# Tuning a nanobody against an FeS cluster biogenesis protein

One isoleucine, on a strand of the target, touches both CDR2 and CDR3 of the starting nanobody. The target is an FeS cluster biogenesis domain-containing protein from Bacillaceae. Every structure and outcome here is computed, and no affinity has been measured.

Target sequence: MKVHFTELAKDQLDSYYNEHQQQAGLQLLYDTDGCGCSVDGVFILTIQDEQEHVDMELSSNYRPVGIESRHAVFLDEEMTVDFLPKYQTFMLKSDQQIINPRMRFVSRRENDGEET

Starting nanobody: QVQLQESGGGLVQAGGSLRLSCAASGGTISDYNMGWFRQAPGKEREFVAASFREVDLTYYADSVRGRFTISRDNAKNTVYLEMNSLKPEDTAVYYCAAFESPRVRIRGEGAADFWGQGTQVTVSS

Numbering runs sequentially along each chain, with no antibody scheme. That isoleucine is target I98. Binder CDR3 pairs backbone to backbone with it and with target Q96, while CDR2 reaches target Y87, M91, K93, P101 and R102. Each variant is built on the working design, meaning the best so far.

## I106L and R107S

In CDR3, I106 packs against target D95, Q96 and I98, and R107 rests on Q96. With these substitutions, the binder likely ranks above the starting design, and both carry forward.

L106 keeps the backbone bond to target Q96 and trades the D95 contact for Q97, while S107 makes no steady contact. Leucine may follow the strand better, though either change could be responsible.

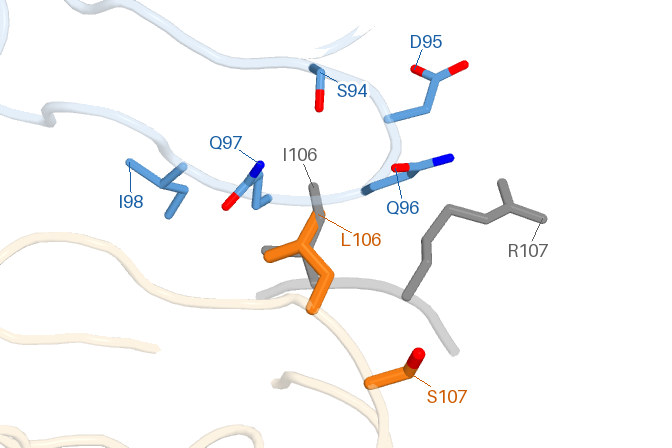
I106L and R107S beside target S94 through I98, with old side chains gray, new ones orange and target residues blue. Only one of the repeated predictions is pictured each time, with dashes for its possible hydrogen bonds; the text counts only contacts that most of the models share.

## F52M and E54D

In CDR2, F52 covers target I98 and P101, and E54 forms a salt bridge with target R102. The predicted effect is weaker binding, so the working design stays.

M52 keeps only P101, and D54 loses the bridge. Aspartate, one carbon shorter, probably cannot reach.

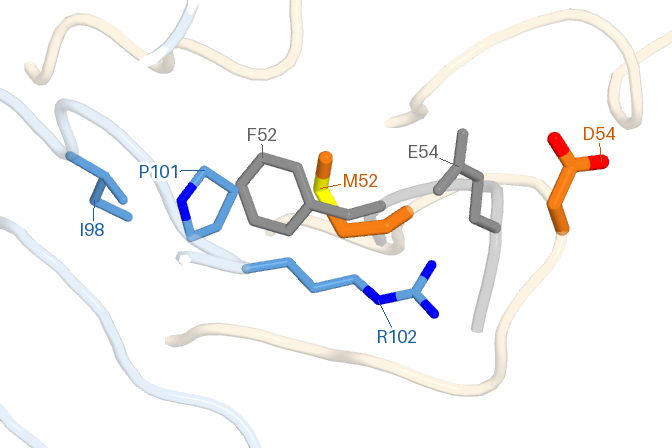
F52M and E54D near target I98, P101 and R102.

## T58M and R103Y

T58 in CDR2 makes two hydrogen bonds to target Y87. R103 in CDR3 bonds to target Q97 and the F74 backbone, and packs against Q97 and I99. This variant is predicted to engage the target far less strongly and is dropped.

M58 retains just its backbone bond. Y103 still packs but makes neither of arginine's bonds, plausibly because a rigid ring cannot stand in for a long chain tipped with several donors.

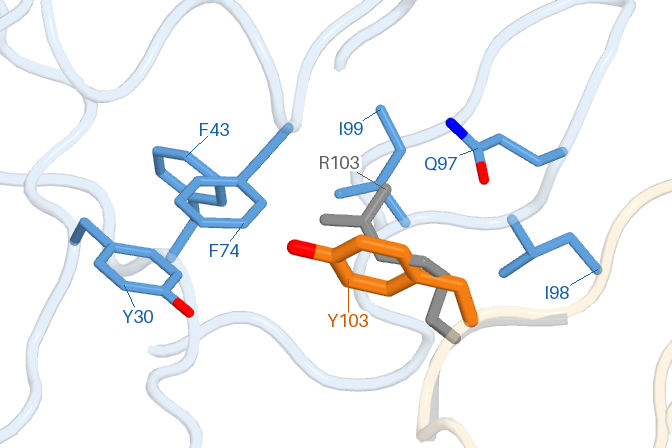
R103Y among target Y30, F43, F74 and Q97 through I99.

## L57P and R103F

L57 in CDR2 lies against target L84 and Y87, and R103 bonds to target F74 and Q97. In the model, this binder badly underperforms the working design and is discarded.

No reliable pose emerges, so there are no contacts to read. Proline may distort CDR2, and phenylalanine has no side-chain donors.

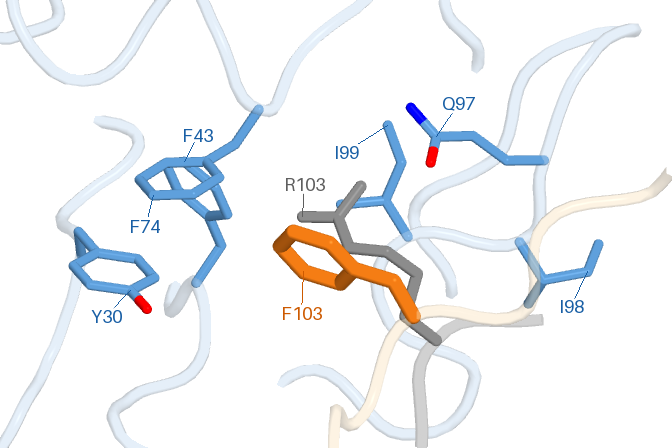
R103F near target F43, F74, Q97 and I99.

## L57V and Y59F

L57 touches target L84 and Y87, while Y59, also in CDR2, packs on target M91 and I98 and hydrogen bonds to K93. The model says this pair greatly weakens the interface, so neither is kept.

V57 no longer reaches L84, and F59 touches K93 without bonding to it. Lost reach and the missing hydroxyl may both contribute.

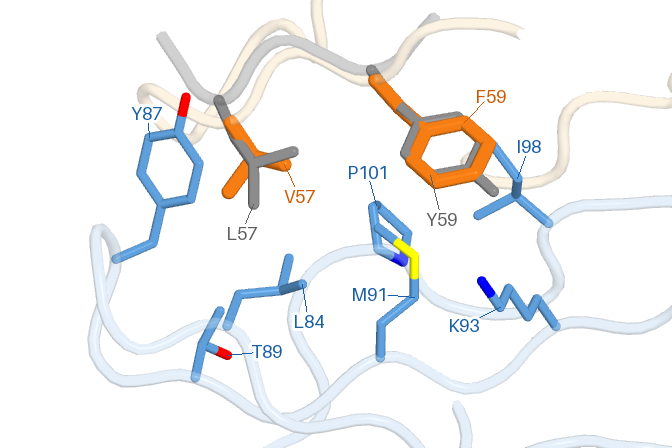
L57V and Y59F facing target L84, Y87, M91, K93 and I98.

## L57K and Y59I

The same two residues span the target from L84 and Y87 to M91, K93 and I98. With lysine and isoleucine there, the binder likely ranks far below the working design, which stands.

The model finds no convincing placement. A charge against nonpolar surface and the loss of a broad ring are both reasonable suspects.

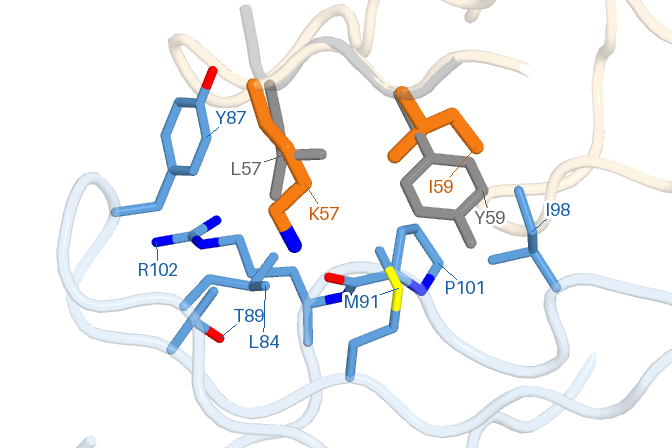
L57K and Y59I laid onto the earlier pose, near target L84, Y87, M91 and I98.

## F52R and S101Y

F52 sits on target I98 and P101, whereas CDR3's S101 only grazes target D40. The computed effect is much weaker binding, and the pair is dropped.

The pose is too uncertain to interpret. Arginine would bring positive charge to a hydrophobic patch near target R102, and tyrosine might crowd CDR3.

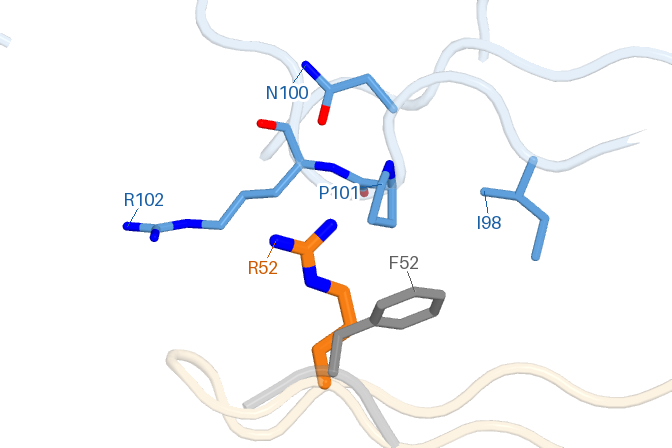
F52R laid onto the earlier pose, beside target I98, N100, P101 and R102.

## F52Y and V55D

F52 contacts target I98 and P101, and V55 in CDR2 leans on target R102. This variant is expected to engage about as strongly as the working design, which is retained.

Y52 loses I98, while D55 adds a salt bridge to R102. The two effects may cancel.

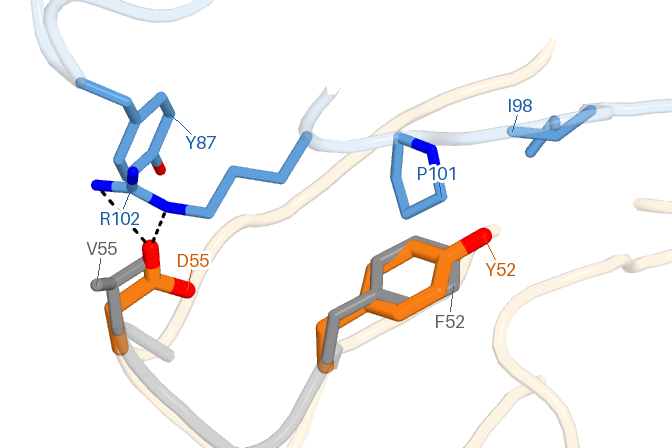
F52Y and V55D with target Y87, I98, P101 and R102.

## T58L and V104M

T58 bonds to target Y87 through both backbone and side chain, and V104 in CDR3 pairs with and packs against target I98. The modelled binder outperforms the working design, so both substitutions stay.

L58 and M104 keep only the backbone bonds, and binder L57 picks up target R102. These contacts do not readily explain the gain, but they suggest threonine's hydroxyl is dispensable.

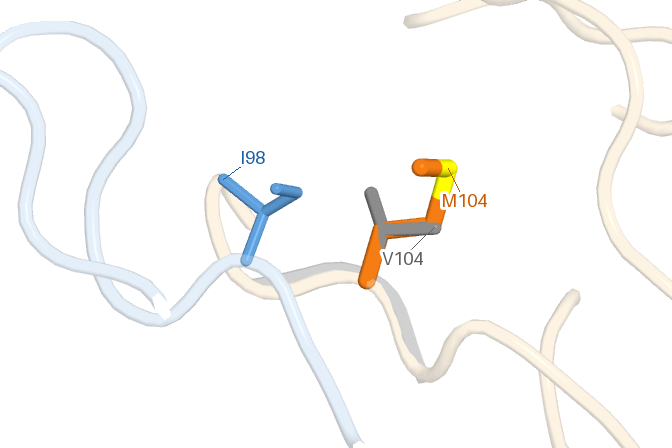
V104M beside target I98.

## D56K and R105I

D56 in CDR2 just brushes target Y87, and R105 in CDR3 hardly meets target Q96 and Q97. The model says the interface weakens sharply, and the variant is set aside.

K56 remains peripheral, I105 packs on Q97, and binder L57 loses target R102. Such small shifts leave the drop unexplained, although reversing a charge in a loop that faces an arginine could hurt.

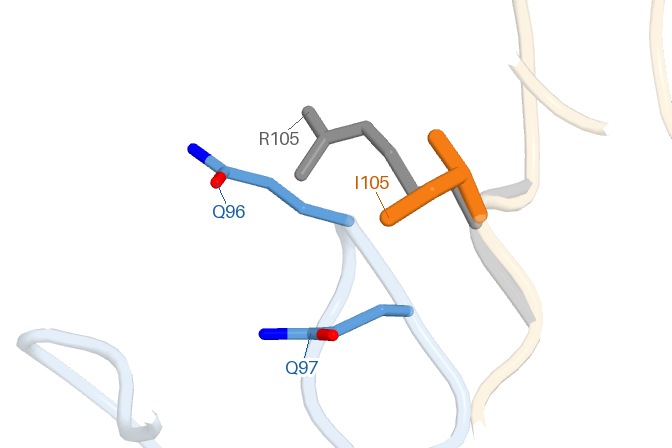
R105I next to target Q96 and Q97.

## F52H and L58P

F52 packs on target I98 and P101, and the L58 backbone bonds to target Y87. With these substitutions, the binder likely ranks well below the working design, so neither survives.

H52 loses I98, P58 loses the bond, and binder R103 lets go of target F74. Proline has no backbone NH and restricts the chain's shape, which may account for the missing bond to Y87.

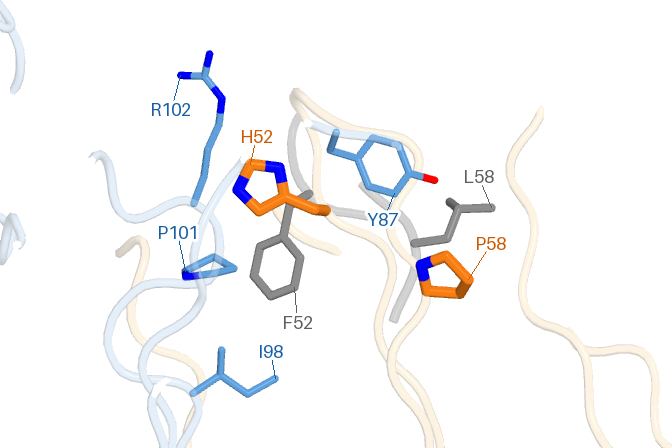
F52H and L58P near target Y87, I98, P101 and R102.

## V55I and F99W

V55 touches target R102, while the binder's F99, in CDR3, has no steady target contact. The predicted effect is stronger binding, and both substitutions join the working design.

I55 reaches target Y87 as well as R102, and binder M104 now packs on target I98. Isoleucine's extra carbon may fill a gap. W99 still makes no steady contact, so any contribution from it is probably indirect.

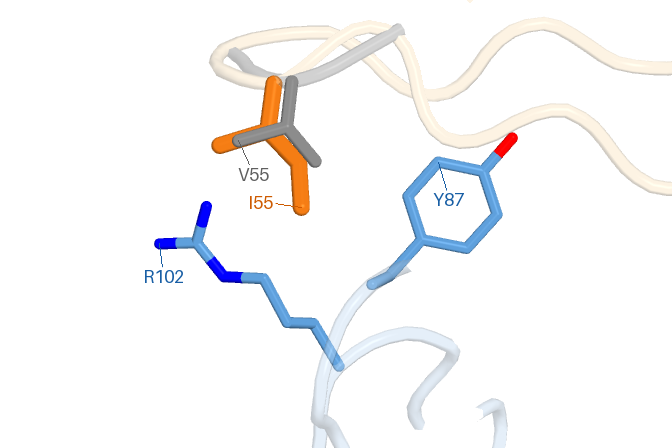
V55I with target Y87 and R102.

## I55Y and M104F

I55 contacts target Y87 and R102, and M104 pairs with and packs on target I98. This variant is predicted to engage less strongly and is not kept.

F104 preserves both interactions, but Y55 loses Y87. Binder E54 also loses its salt bridge, and F52 slips off I98, suggesting that the added bulk displaces neighbors.

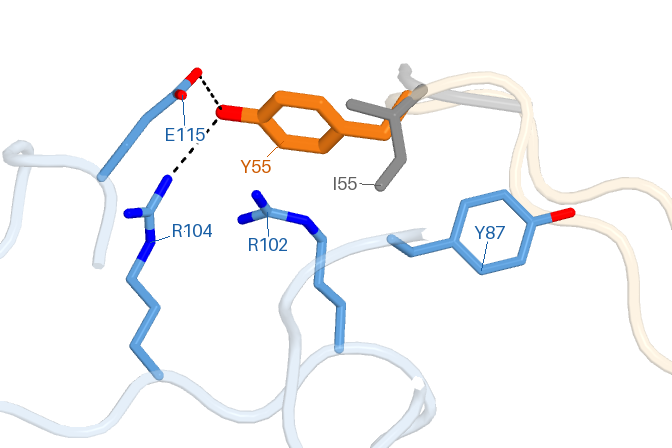
I55Y near target Y87, R102, R104 and E115.

## L57Y and R105S

L57 packs against target L84 and Y87, and R105 skims target Q96 and Q97. In the model, the binder underperforms the working design, which stays.

Y57 adds target T89, P101 and R102, including a bond to the P101 backbone, while S105 remains marginal. However, binder F52 loses target I98. The larger ring may gain its contacts at a neighbor's expense, or losing R105 may matter.

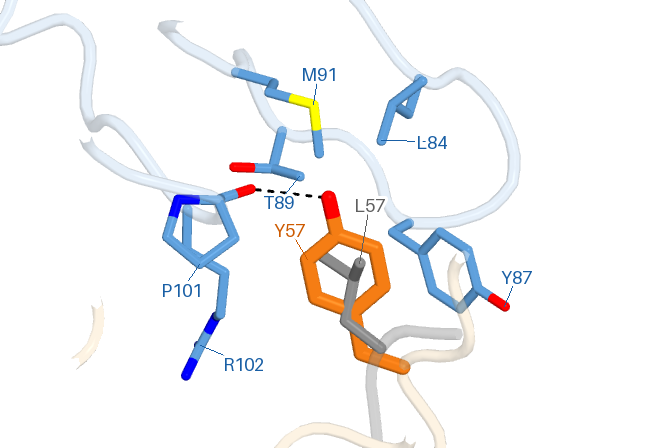
L57Y among target L84, Y87, T89, M91, P101 and R102.

## W99I and L106H

Binder W99 has no steady target contact, while L106 pairs with target Q96 and packs on Q96 and Q97. The model says this pair of substitutions weakens the interface, so both are dropped.

H106 keeps those contacts and adds a bond to the target D95 backbone, but binder M104 stops packing on target I98. Shrinking position 99 might remove support for CDR3, though histidine could also be the cause.

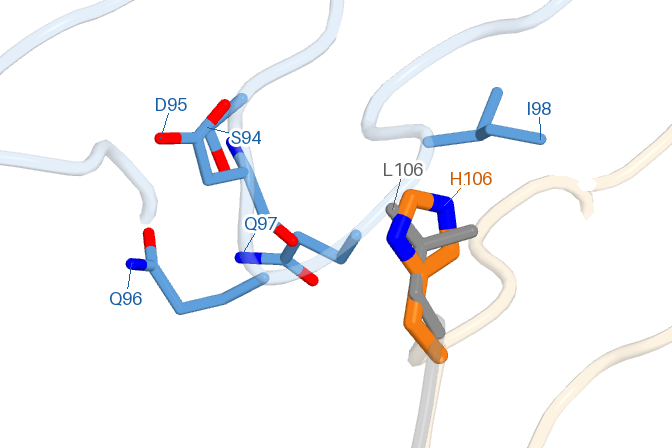
L106H along target S94 through I98.

## L58V and Y59F

L58 bonds through its backbone to target Y87, and Y59 contacts target M91, K93 and I98. With this pair, the binder likely ranks below the working design, which is unchanged.

V58 keeps its bond, F59 loses K93, and binder F52 loses target I98. Giving up the hydroxyl with no added surface may be costly, but Y59F is never tested alone.

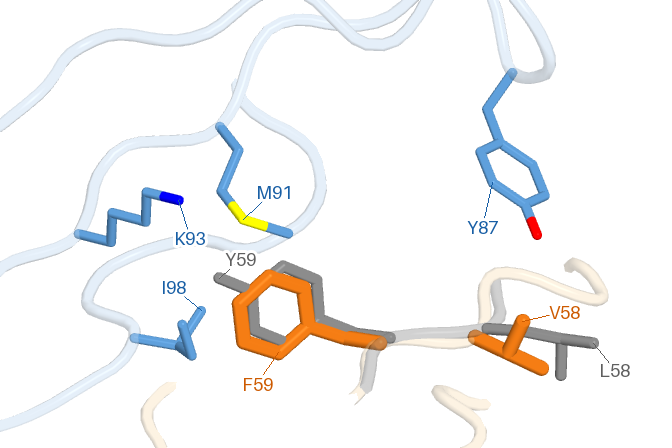
L58V and Y59F near target Y87, M91, K93 and I98.

## I55E and Y59W

I55 packs on target Y87 and R102, while Y59 covers target M91 and I98 and bonds to K93. Binding is predicted to get neither stronger nor weaker, so the working design remains.

E55 trades Y87 for a salt bridge to R102. W59 loses the hydrogen bond but adds packing on K93 and target L84, so a larger ring may be able to compensate.

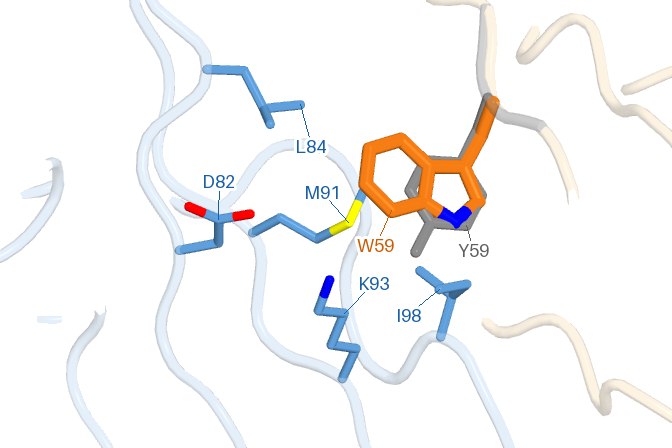
Y59W with target D82, L84, M91, K93 and I98.

## What this target wants

The best design carries V55I, T58L, F99W, V104M, I106L and R107S. It is predicted to bind far better than the start, with a confidently modelled interface.

Final nanobody: QVQLQESGGGLVQAGGSLRLSCAASGGTISDYNMGWFRQAPGKEREFVAASFREIDLLYYADSVRGRFTISRDNAKNTVYLEMNSLKPEDTAVYYCAAWESPRMRLSGEGAADFWGQGTQVTVSS

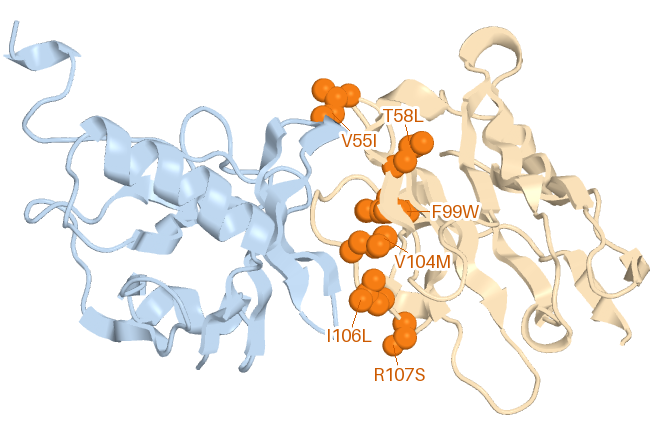
The final complex, with the target pale blue, the binder pale orange and side chains that differ from the start as orange spheres.

Because the substitutions come in pairs, individual preferences remain inferences. In CDR3, the predictions favor keeping the backbone of binder positions 104 and 106 paired with target I98 and Q96, using nonaromatic hydrophobes such as methionine and leucine. Arginine at 103 supplies bonds to target F74 and Q97, and both variants with a ring there fare much worse.

In CDR2, they favor phenylalanine at 52 over target I98 and P101, leucine at 57 against L84 and Y87, and a backbone at 58 that can bond to Y87. Position 59 suits tyrosine or perhaps tryptophan. Target R102 is served by glutamate at 54 and isoleucine at 55, where an acid also appears tolerated.

The modelled results argue against proline at 57 or 58, added positive charge in CDR2, and bulk that gains contacts while displacing its neighbors.